Designing a minibinder against a tail fiber assembly protein

The target is the tail fiber assembly protein from Escherichia coli, possibly one domain of it; proteins of this family help phage tail fibers fold and assemble.

Target sequence: MKMMWSPSVGGFFGEDSSHIPEDAVEVDESMWSRMMEGQLEGKIIVNGPDDLPVLEERPGPGPEEYRHQARLELADLRRQGLEHIESMRWRDKAVMNRLGEEEKQEYNAWLDWLDALDSTDISGAPDVVWPVMPVTVVPEHPQKKLPE

The binder is a 78-residue helical minibinder.

Starting binder sequence: SVLDDVDEVRREYRPDGDADEMRQKIERIVEKAYAQGLLSKTERDLNIEFLEKHKDRFTPEKLLAVLKWVEIIILAAQ

Backbone model:
């Protein structure tokens, strides 16, 4: 069975596809299988000799990859803060003038933390200094950590 | 659209997420794209077989690579 590799789009197409790019070259199914399995091993597919795909080792994190990781962490921290504020119902209480003085102070501390978070300089990732969360409330143990 | 489904899976991606759930969403995208004529029979069959054959080896990060290959085909058909 034949597959088609397009160097320009960096992708595989079936020989039976009606949308094969003009630059595509024939490869066999075993080539496709080896390339995809190489990605399971953490490698990347690049153009090699004769415009055929080859596997290369993934380079270590560069500055842009570190900044991307920092953006993801910022988004996750922001989500946690917004969820905490929502769970306390502080916005609804504020609108209905039902916040006590301690609740106002807590709400303001979390809003200040969100402002600091959004102002955090991530250009020097991975050396980012995150603002300290006002109160660390750990939800009941969802132990879904990254596989080691 | 199928591309909207691709974007949703990418937005929901988490490194510590449920790989089986993500894999199943990608398989549904592959089947939907095939049903719409965006993937050929070979493309559908190979991607489904690869996802099922290696279901115990995928992490969410590695599933992004499969999603990217499927997206490339869909974009070429659009």
């Amino acid at each position: 069975m034949k597959m088609m590799w397009s160097p320009s789009v960096g992708g595989f197409f079936g020989e039976d596809s009606s949308h094969i790019p003009e630059d595509a070259v024939e490869v066999d199914e075993s080539m496709w299988s080896r390339m995809m399995e190489g990605q399971l091993e953490g490698k990347i597919i690049v153009n090699g000799p004769d415009d055929l795909p080859v596997l290369e080792e993934r380079p270590g994190p560069g500055p842009e990859e570190y900044r991307h990781q920092a953006r993801l962490e910022l988004a996750d921290l922001r989500r946690q803060g917004l969820e905490h504020i929502e769970s306390m119902r502080w916005r609804d209480k504020a609108v209905m003038n039902r916040l006590g003085e301690e609740e106002k102070q807590e709400y303001n501390a979390w809003l200040d933390w969100l402002d600091a978070l959004d102002s955090t300089d991530i250009s020097g990732a991975p050396d980012v200094v995150w603002p300290v969360m006002p109160v660390t409330v750990v939800p009941e143990h969802p132990q879904k950590k990254l596989p080691e | 659209s199928v591309l909207d489904d691709v974007d949703e899976v990418r937005r929901e991606y988490r490194p510590d997420g449920d790989a089986d759930e993500m894999r199943q969403k990608i398989e549904r995208i592959v089947e939907k794209a095939y049903a719409q004529g965006l993937l050929s029979k070979t493309e559908r069959d190979l991607n489904i077989e690869f996802l099922e054959k290696h279901k115990d080896r995928f992490t969410p990060e590695k599933l992004l690579a499969v999603l990217k290959w499927v997206e490339i085909i869909i974009l070429a058909a659009q």

The site on the target combines two surfaces. One is a helical face with Trp32, Met36 and Leu40 as its greasy part and Glu29, Glu37 and Glu41 as its acidic part. The other is a strand running from Gly10 to Gly14, with Phe13 exposed, beside a loop that carries Asp16 and Ser17. Met1 and Met3 lie close by.

The starting binder meets this site mainly through helices 3 and 4. On helix 3, Thr42 and Glu43 sit at the target's Gly14 and Asp16, Phe50 covers Trp32, Met36 and Leu40, and Lys53 pairs with Glu37. On helix 4, Trp69 reaches Met36 and Gln39, while Ile72 and Ile73 meet Phe13. One feature looks awkward: the binder's Glu49 lies near the target's Glu29, acid against acid.

Every structure and every verdict on binding here was computed; nothing was measured at the bench.

1. Against the target, Arg14Gln + Glu43Tyr + Ala65Leu is predicted to make for a much worse binder, so the starting design remains the template. In the template, Arg14 has no steady target contact and Ala65 only grazes the target's Gln39. Glu43, on helix 3, does more: it lies against Phe13 and Gly14, and its side chain hydrogen-bonds to the backbone of Gly14. In the candidate, none of the three new side chains is placed reliably. Tyrosine lacks glutamate's acidic group, so losing that hydrogen bond may be part of the cost, though the three swaps cannot be separated.

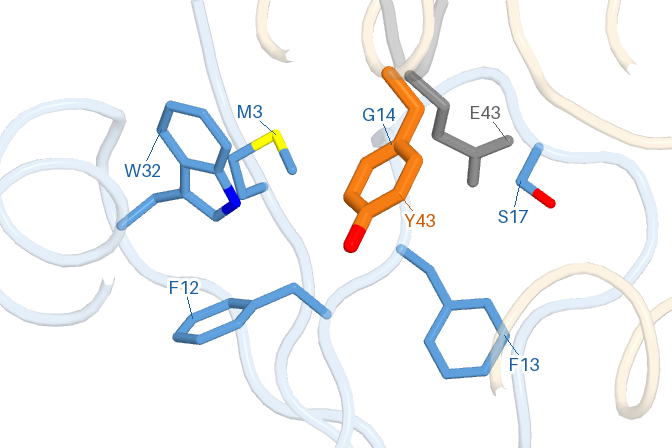
Close-up of Glu43Tyr, with the old side chain in gray, the new one in orange and target residues including Phe13, Gly14 and Trp32 in blue. Only one of the repeated predictions is pictured each time, with dashes for its possible hydrogen bonds; the text goes by what most predictions agree on, which may be fewer bonds.

2. When Val30Ile is introduced, the modelled complex with the target is tighter, and this candidate becomes the template. Residue 30 is on helix 2, where neither valine nor isoleucine has a steady contact with the target. The one recorded gain is elsewhere: the backbone of the binder's Lys41 now hydrogen-bonds to the target's Asp16. How a slightly larger greasy side chain at position 30 would bring that about is not evident from the contacts.

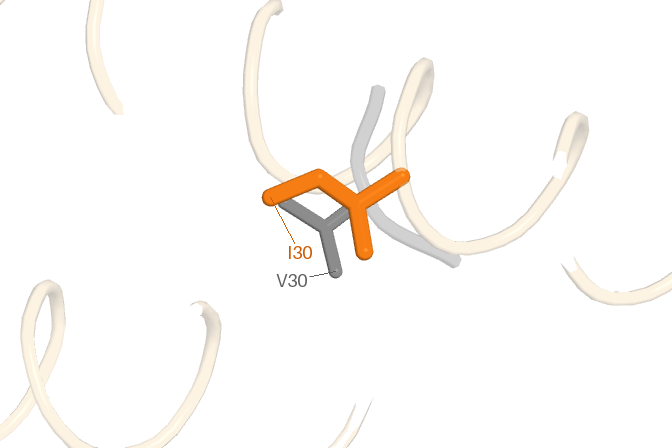
Close-up of Val30Ile, where no target residue is close enough to be drawn.

3. It is Thr42Glu + Ala76Ser that is being evaluated, and the resulting candidate is predicted to be a far looser binder of the target than the template, which stays in place. Thr42 touches Met1 and Gly14 and hydrogen-bonds to Asp16 through both backbone and side chain. Glu42 keeps the backbone bond and gains a hydrogen bond to the backbone of Glu15, but its acidic side chain now sits close to the acidic Asp16. Repulsion between the two is a likely contributor. Ser76, on helix 4, still touches Phe13 as alanine did, yet its share of the result is not isolated.

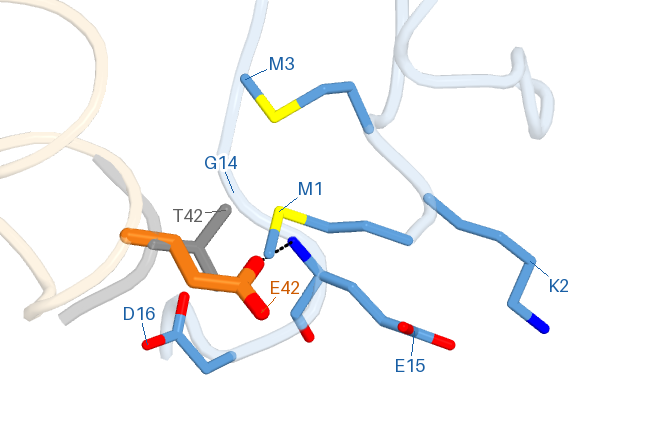
Close-up of Thr42Glu, with target residues including Met1, Gly14, Glu15 and Asp16.

4. Against the target, Glu61Lys is predicted to make for an essentially unchanged binder, and the template is kept. Residue 61 is at the start of helix 4, and neither glutamate nor lysine holds a steady contact with the target. Even a full reversal of charge seems to matter little here, presumably because the side chain is not engaged.

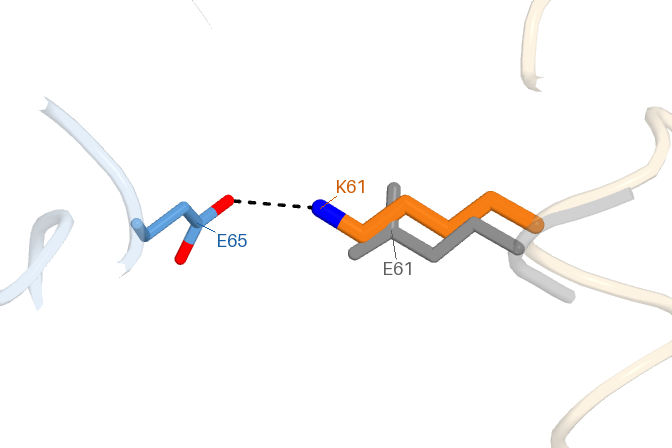
Close-up of Glu61Lys, with the target's Glu65.

5. When Glu49Arg + Trp69Ala is introduced, the modelled complex with the target is tighter, and the pair is carried into the template. On helix 3, the like-charge approach of Glu49 to the target's Glu29 becomes a salt bridge from Arg49. On helix 4, the change runs the other way: Trp69 had lain against Trp5, Gly11, Met36, Gln39 and Ile45, and Ala69 keeps only a slight touch on Met36. The new charge pairing plausibly helps, but with both swaps made together neither can be given the credit. The template also loses the Lys41 backbone hydrogen bond to Asp16, while Ile72 reaches Val9.

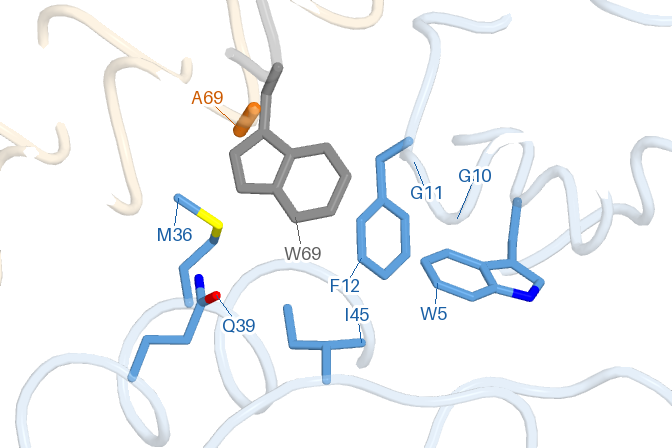
Close-up of Trp69Ala, with target residues including Trp5, Gly11, Met36, Gln39 and Ile45.

6. It is Lys41Ile + Glu43His that is being evaluated, and the resulting candidate is predicted to be a far looser binder of the target than the template, which is retained. Lys41 makes only slight contact with Asp16, whereas Glu43 holds its place against Phe13 and Gly14 with the hydrogen bond to Gly14's backbone. Neither Ile41 nor His43 is positioned dependably in the model. As with tyrosine, histidine removes the acidic group at position 43, which may account for some of the loss; the part played by Lys41Ile stays unknown.

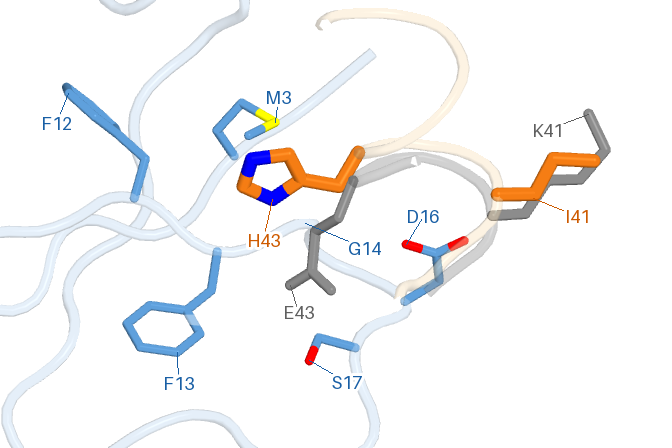
Close-up of Glu43His and Lys41Ile, with target residues including Phe13, Gly14, Asp16 and Ser17.

7. Against the target, Asn47Tyr + Ala65Pro + Ile73Pro is predicted to make for a better binder, and all three swaps enter the template. Asn47, on helix 3, had only grazed Trp32 and Met36; Tyr47 lies firmly against both and adds Met3. A large aromatic ring suits this greasy patch better than a small polar amide, so it is a reasonable source of the gain. The two prolines, on helix 4, keep the contacts of the residues they replace, Pro65 with Gln39 and Pro73 with Phe13. The Lys41 backbone hydrogen bond to Asp16 returns, Asp45 now touches Met1, and Ile72 lets go of Val9. The trio was not split, so the credit remains shared.

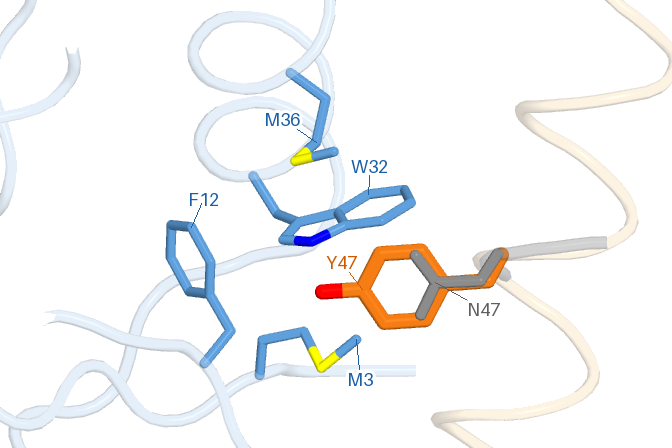
Close-up of Asn47Tyr, with target residues Met3, Phe12, Trp32 and Met36.

8. When Phe58Leu is introduced, the modelled complex with the target is no different, and the template stands. Phe58 is in the loop after helix 3 and rests on the target's Leu40. Leu58 only brushes that residue, while Ala69 gains a contact with Met36. The ring at position 58 seems to contribute little by itself, perhaps because it meets just one target residue.

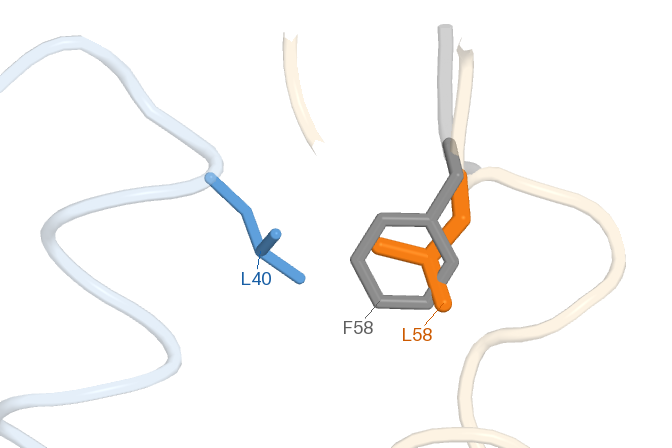
Close-up of Phe58Leu, with the target's Leu40.

9. It is Glu43Arg + Arg49Asn that is being evaluated, and the resulting candidate is predicted to be a far looser binder of the target than the template, which is unchanged. Arg43 touches Met1 and Gly14 and forms a salt bridge with Asp16, but the contact with Phe13 and the hydrogen bond to Gly14's backbone are gone. Asn49, meanwhile, has no steady contact where Arg49 had paired with Glu29. Either loss could matter, since each removes a polar interaction, and the new salt bridge evidently does not make up for the two together.

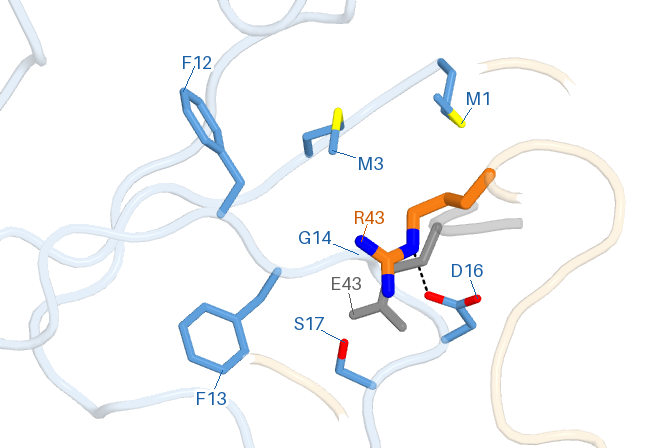
Close-up of Glu43Arg, with target residues including Met1, Phe13, Gly14 and Asp16.

10. Against the target, Phe58Ala is predicted to make for much the same binder, and the template is kept. Ala58 loses the contact with Leu40 altogether, and Ala69 again picks up Met36. Taken with leucine at the same position, this suggests that the greasy contact with Leu40 from residue 58 is dispensable.

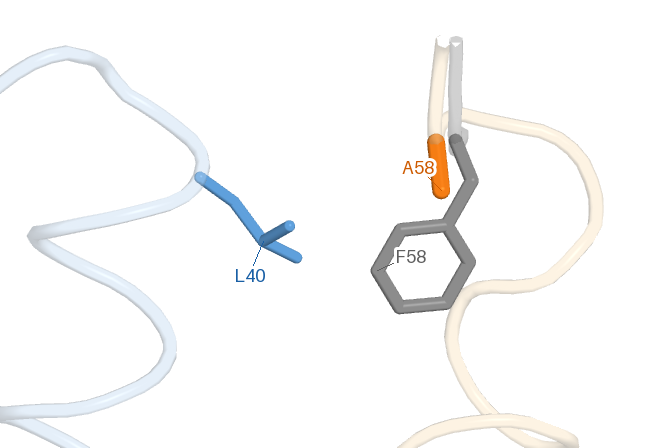
Close-up of Phe58Ala, with the target's Leu40.

11. When Asp45Leu + Phe50Trp is introduced, the modelled complex with the target is no different, and the template remains. Leu45 touches Met1 just as Asp45 did. Trp50 covers the same four residues as Phe50: Trp32, Met36, Glu37 and Leu40. Around Glu37 the partners change, with Arg57 forming a salt bridge while Lys53 and His54 lose their polar contacts. One large aromatic appears to stand in for another here, though two swaps made together could also offset each other.

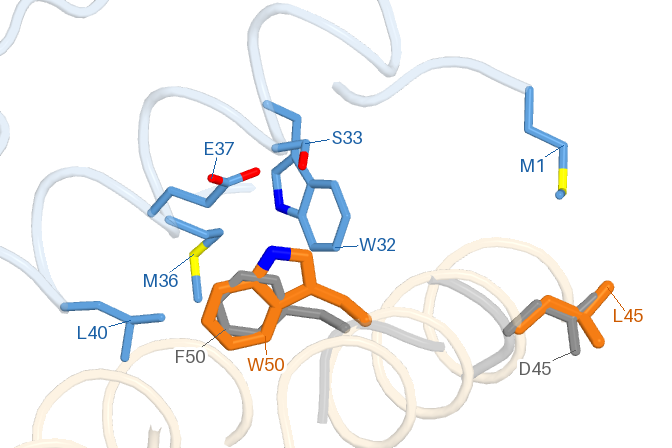
Close-up of Phe50Trp and Asp45Leu, with target residues including Met1, Trp32, Met36, Glu37 and Leu40.

12. It is Ser40Glu + Asp45Lys that is being evaluated, and the resulting candidate is predicted to be about as tight a binder of the target as the template, which is not replaced. Ser40, in the loop before helix 3, hydrogen-bonds to Asp16 and touches Ser17. Glu40 gives up both and brings an acid near Asp16. Lys45 still touches Met1. The contacts alone would suggest a penalty at position 40, so the level result is not fully explained.

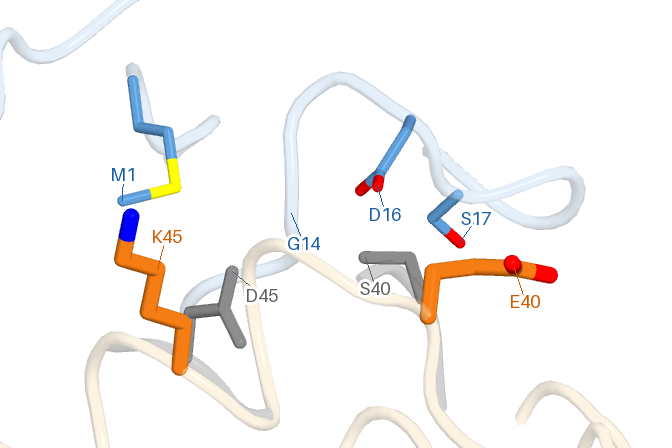
Close-up of Ser40Glu and Asp45Lys, with target residues Met1, Gly14, Asp16 and Ser17.

13. Against the target, Arg57Ala is predicted to make for an unchanged binder, and the template stays. Arg57, near the end of helix 3, only skims Leu40 and Glu41, and Ala57 has no steady contact. Lys62 also loses its hydrogen bond to the backbone of Leu40. Neither interaction seems to carry much weight in the prediction.

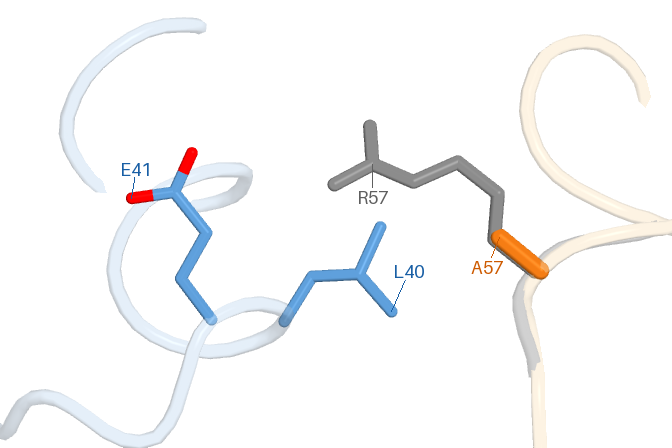
Close-up of Arg57Ala, with the target's Leu40 and Glu41.

14. When Arg57Lys + Ile72His is introduced, the modelled complex with the target is no different, and the template holds. Lys57 settles more firmly on Leu40 than arginine did. On helix 4, Ile72 touches Gly11 and Phe13; His72 keeps Gly11 but exchanges Phe13 for Val9. Phe50 loses its contact with Leu40. These shifts appear to balance out, and the pair does not show what either swap does alone.

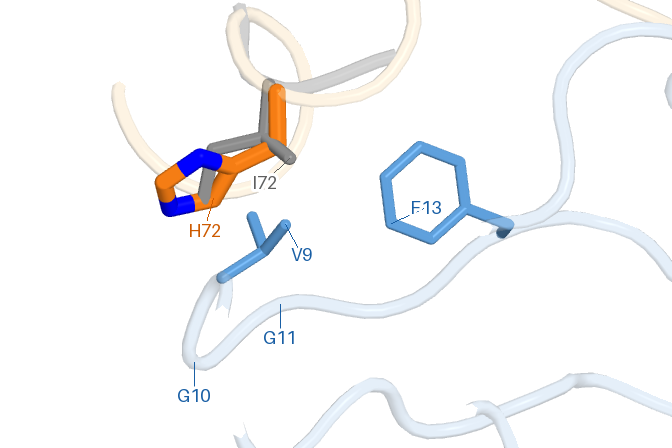
Close-up of Ile72His, with target residues Val9, Gly10, Gly11 and Phe13.

15. It is Ile72Phe that is being evaluated, and the resulting candidate is predicted to be about as tight a binder of the target as the template, which is kept. Phe72 lies along Val9, Gly10 and Gly11 and, like His72, leaves Phe13. Ala69 gains Met36. A larger greasy side chain fits here without any predicted benefit, perhaps because it trades one contact for others.

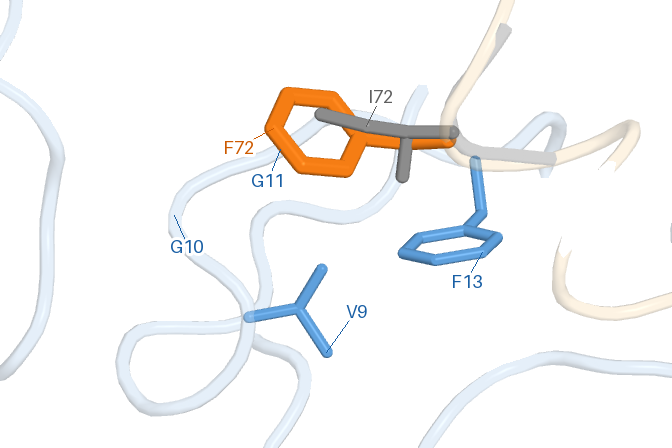
Close-up of Ile72Phe, with target residues Val9, Gly10, Gly11 and Phe13.

16. Against the target, Glu43Arg + Ala77Gly is predicted to make for a much worse binder, and the template is untouched. Arg43 repeats its earlier behaviour, with a salt bridge to Asp16 but no hydrogen bond to Gly14's backbone and no contact with Phe13. Gly77, at the end of helix 4, touches His19 more lightly than alanine did. Arg49 is still present this time, so the loss does not depend on removing it. The missing acid at position 43 is the likelier cause, although Ala77Gly is not ruled out.

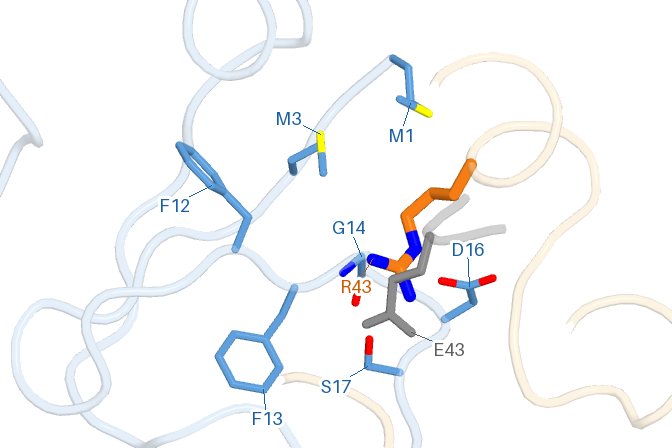
Close-up of Glu43Arg, with target residues including Met1, Phe13, Gly14 and Asp16.

The best design overall is therefore the template reached with Asn47Tyr + Ala65Pro + Ile73Pro, which also carries Val30Ile, Glu49Arg and Trp69Ala. It is predicted to bind far better than the starting design.

Final binder sequence: SVLDDVDEVRREYRPDGDADEMRQKIERIIEKAYAQGLLSKTERDLYIRFLEKHKDRFTPEKLLPVLKAVEIPILAAQ

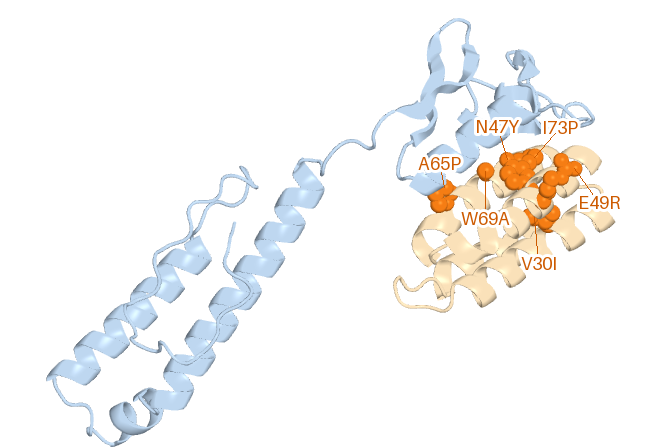
The whole final complex, with the target in pale blue, the binder in pale orange and the side chains that differ from the start as orange spheres.

What this target wants from a binder, as far as the predictions go, is a helix 3 that matches its neighbours in both charge and greasiness. Position 43 is the clearest case. Glutamate reaches the backbone of the target's Gly14, and every candidate with tyrosine, histidine or arginine there is predicted to be far worse, though always with a companion swap. Position 42 favors threonine, small and able to hydrogen-bond to Asp16; glutamate there is best avoided, with the same caution about its partner.

Further along the helix, the predictions favor a basic residue at 49 to face Glu29 and a large aromatic at 47 to cover Met3, Trp32 and Met36, each supported by a winning combination rather than a test alone. Position 50 also suits a large aromatic, either phenylalanine or tryptophan. Leu46, Lys53 and His54 make sensible contacts but were never varied.

Other positions look forgiving. Residue 58 can shrink to alanine, residue 57 can lose its charge, and residue 72 accepts phenylalanine, all without a predicted change. Tryptophan at 69 is not required, and prolines at 65 and 73 are compatible with a better design, though their own effects are unknown. Val30Ile is a reminder that a swap away from the interface can be favored for reasons the contacts do not reveal. The main thing to avoid is trading away the Glu43 interaction for a new salt bridge to Asp16, an exchange that is predicted to fare badly both times it appears.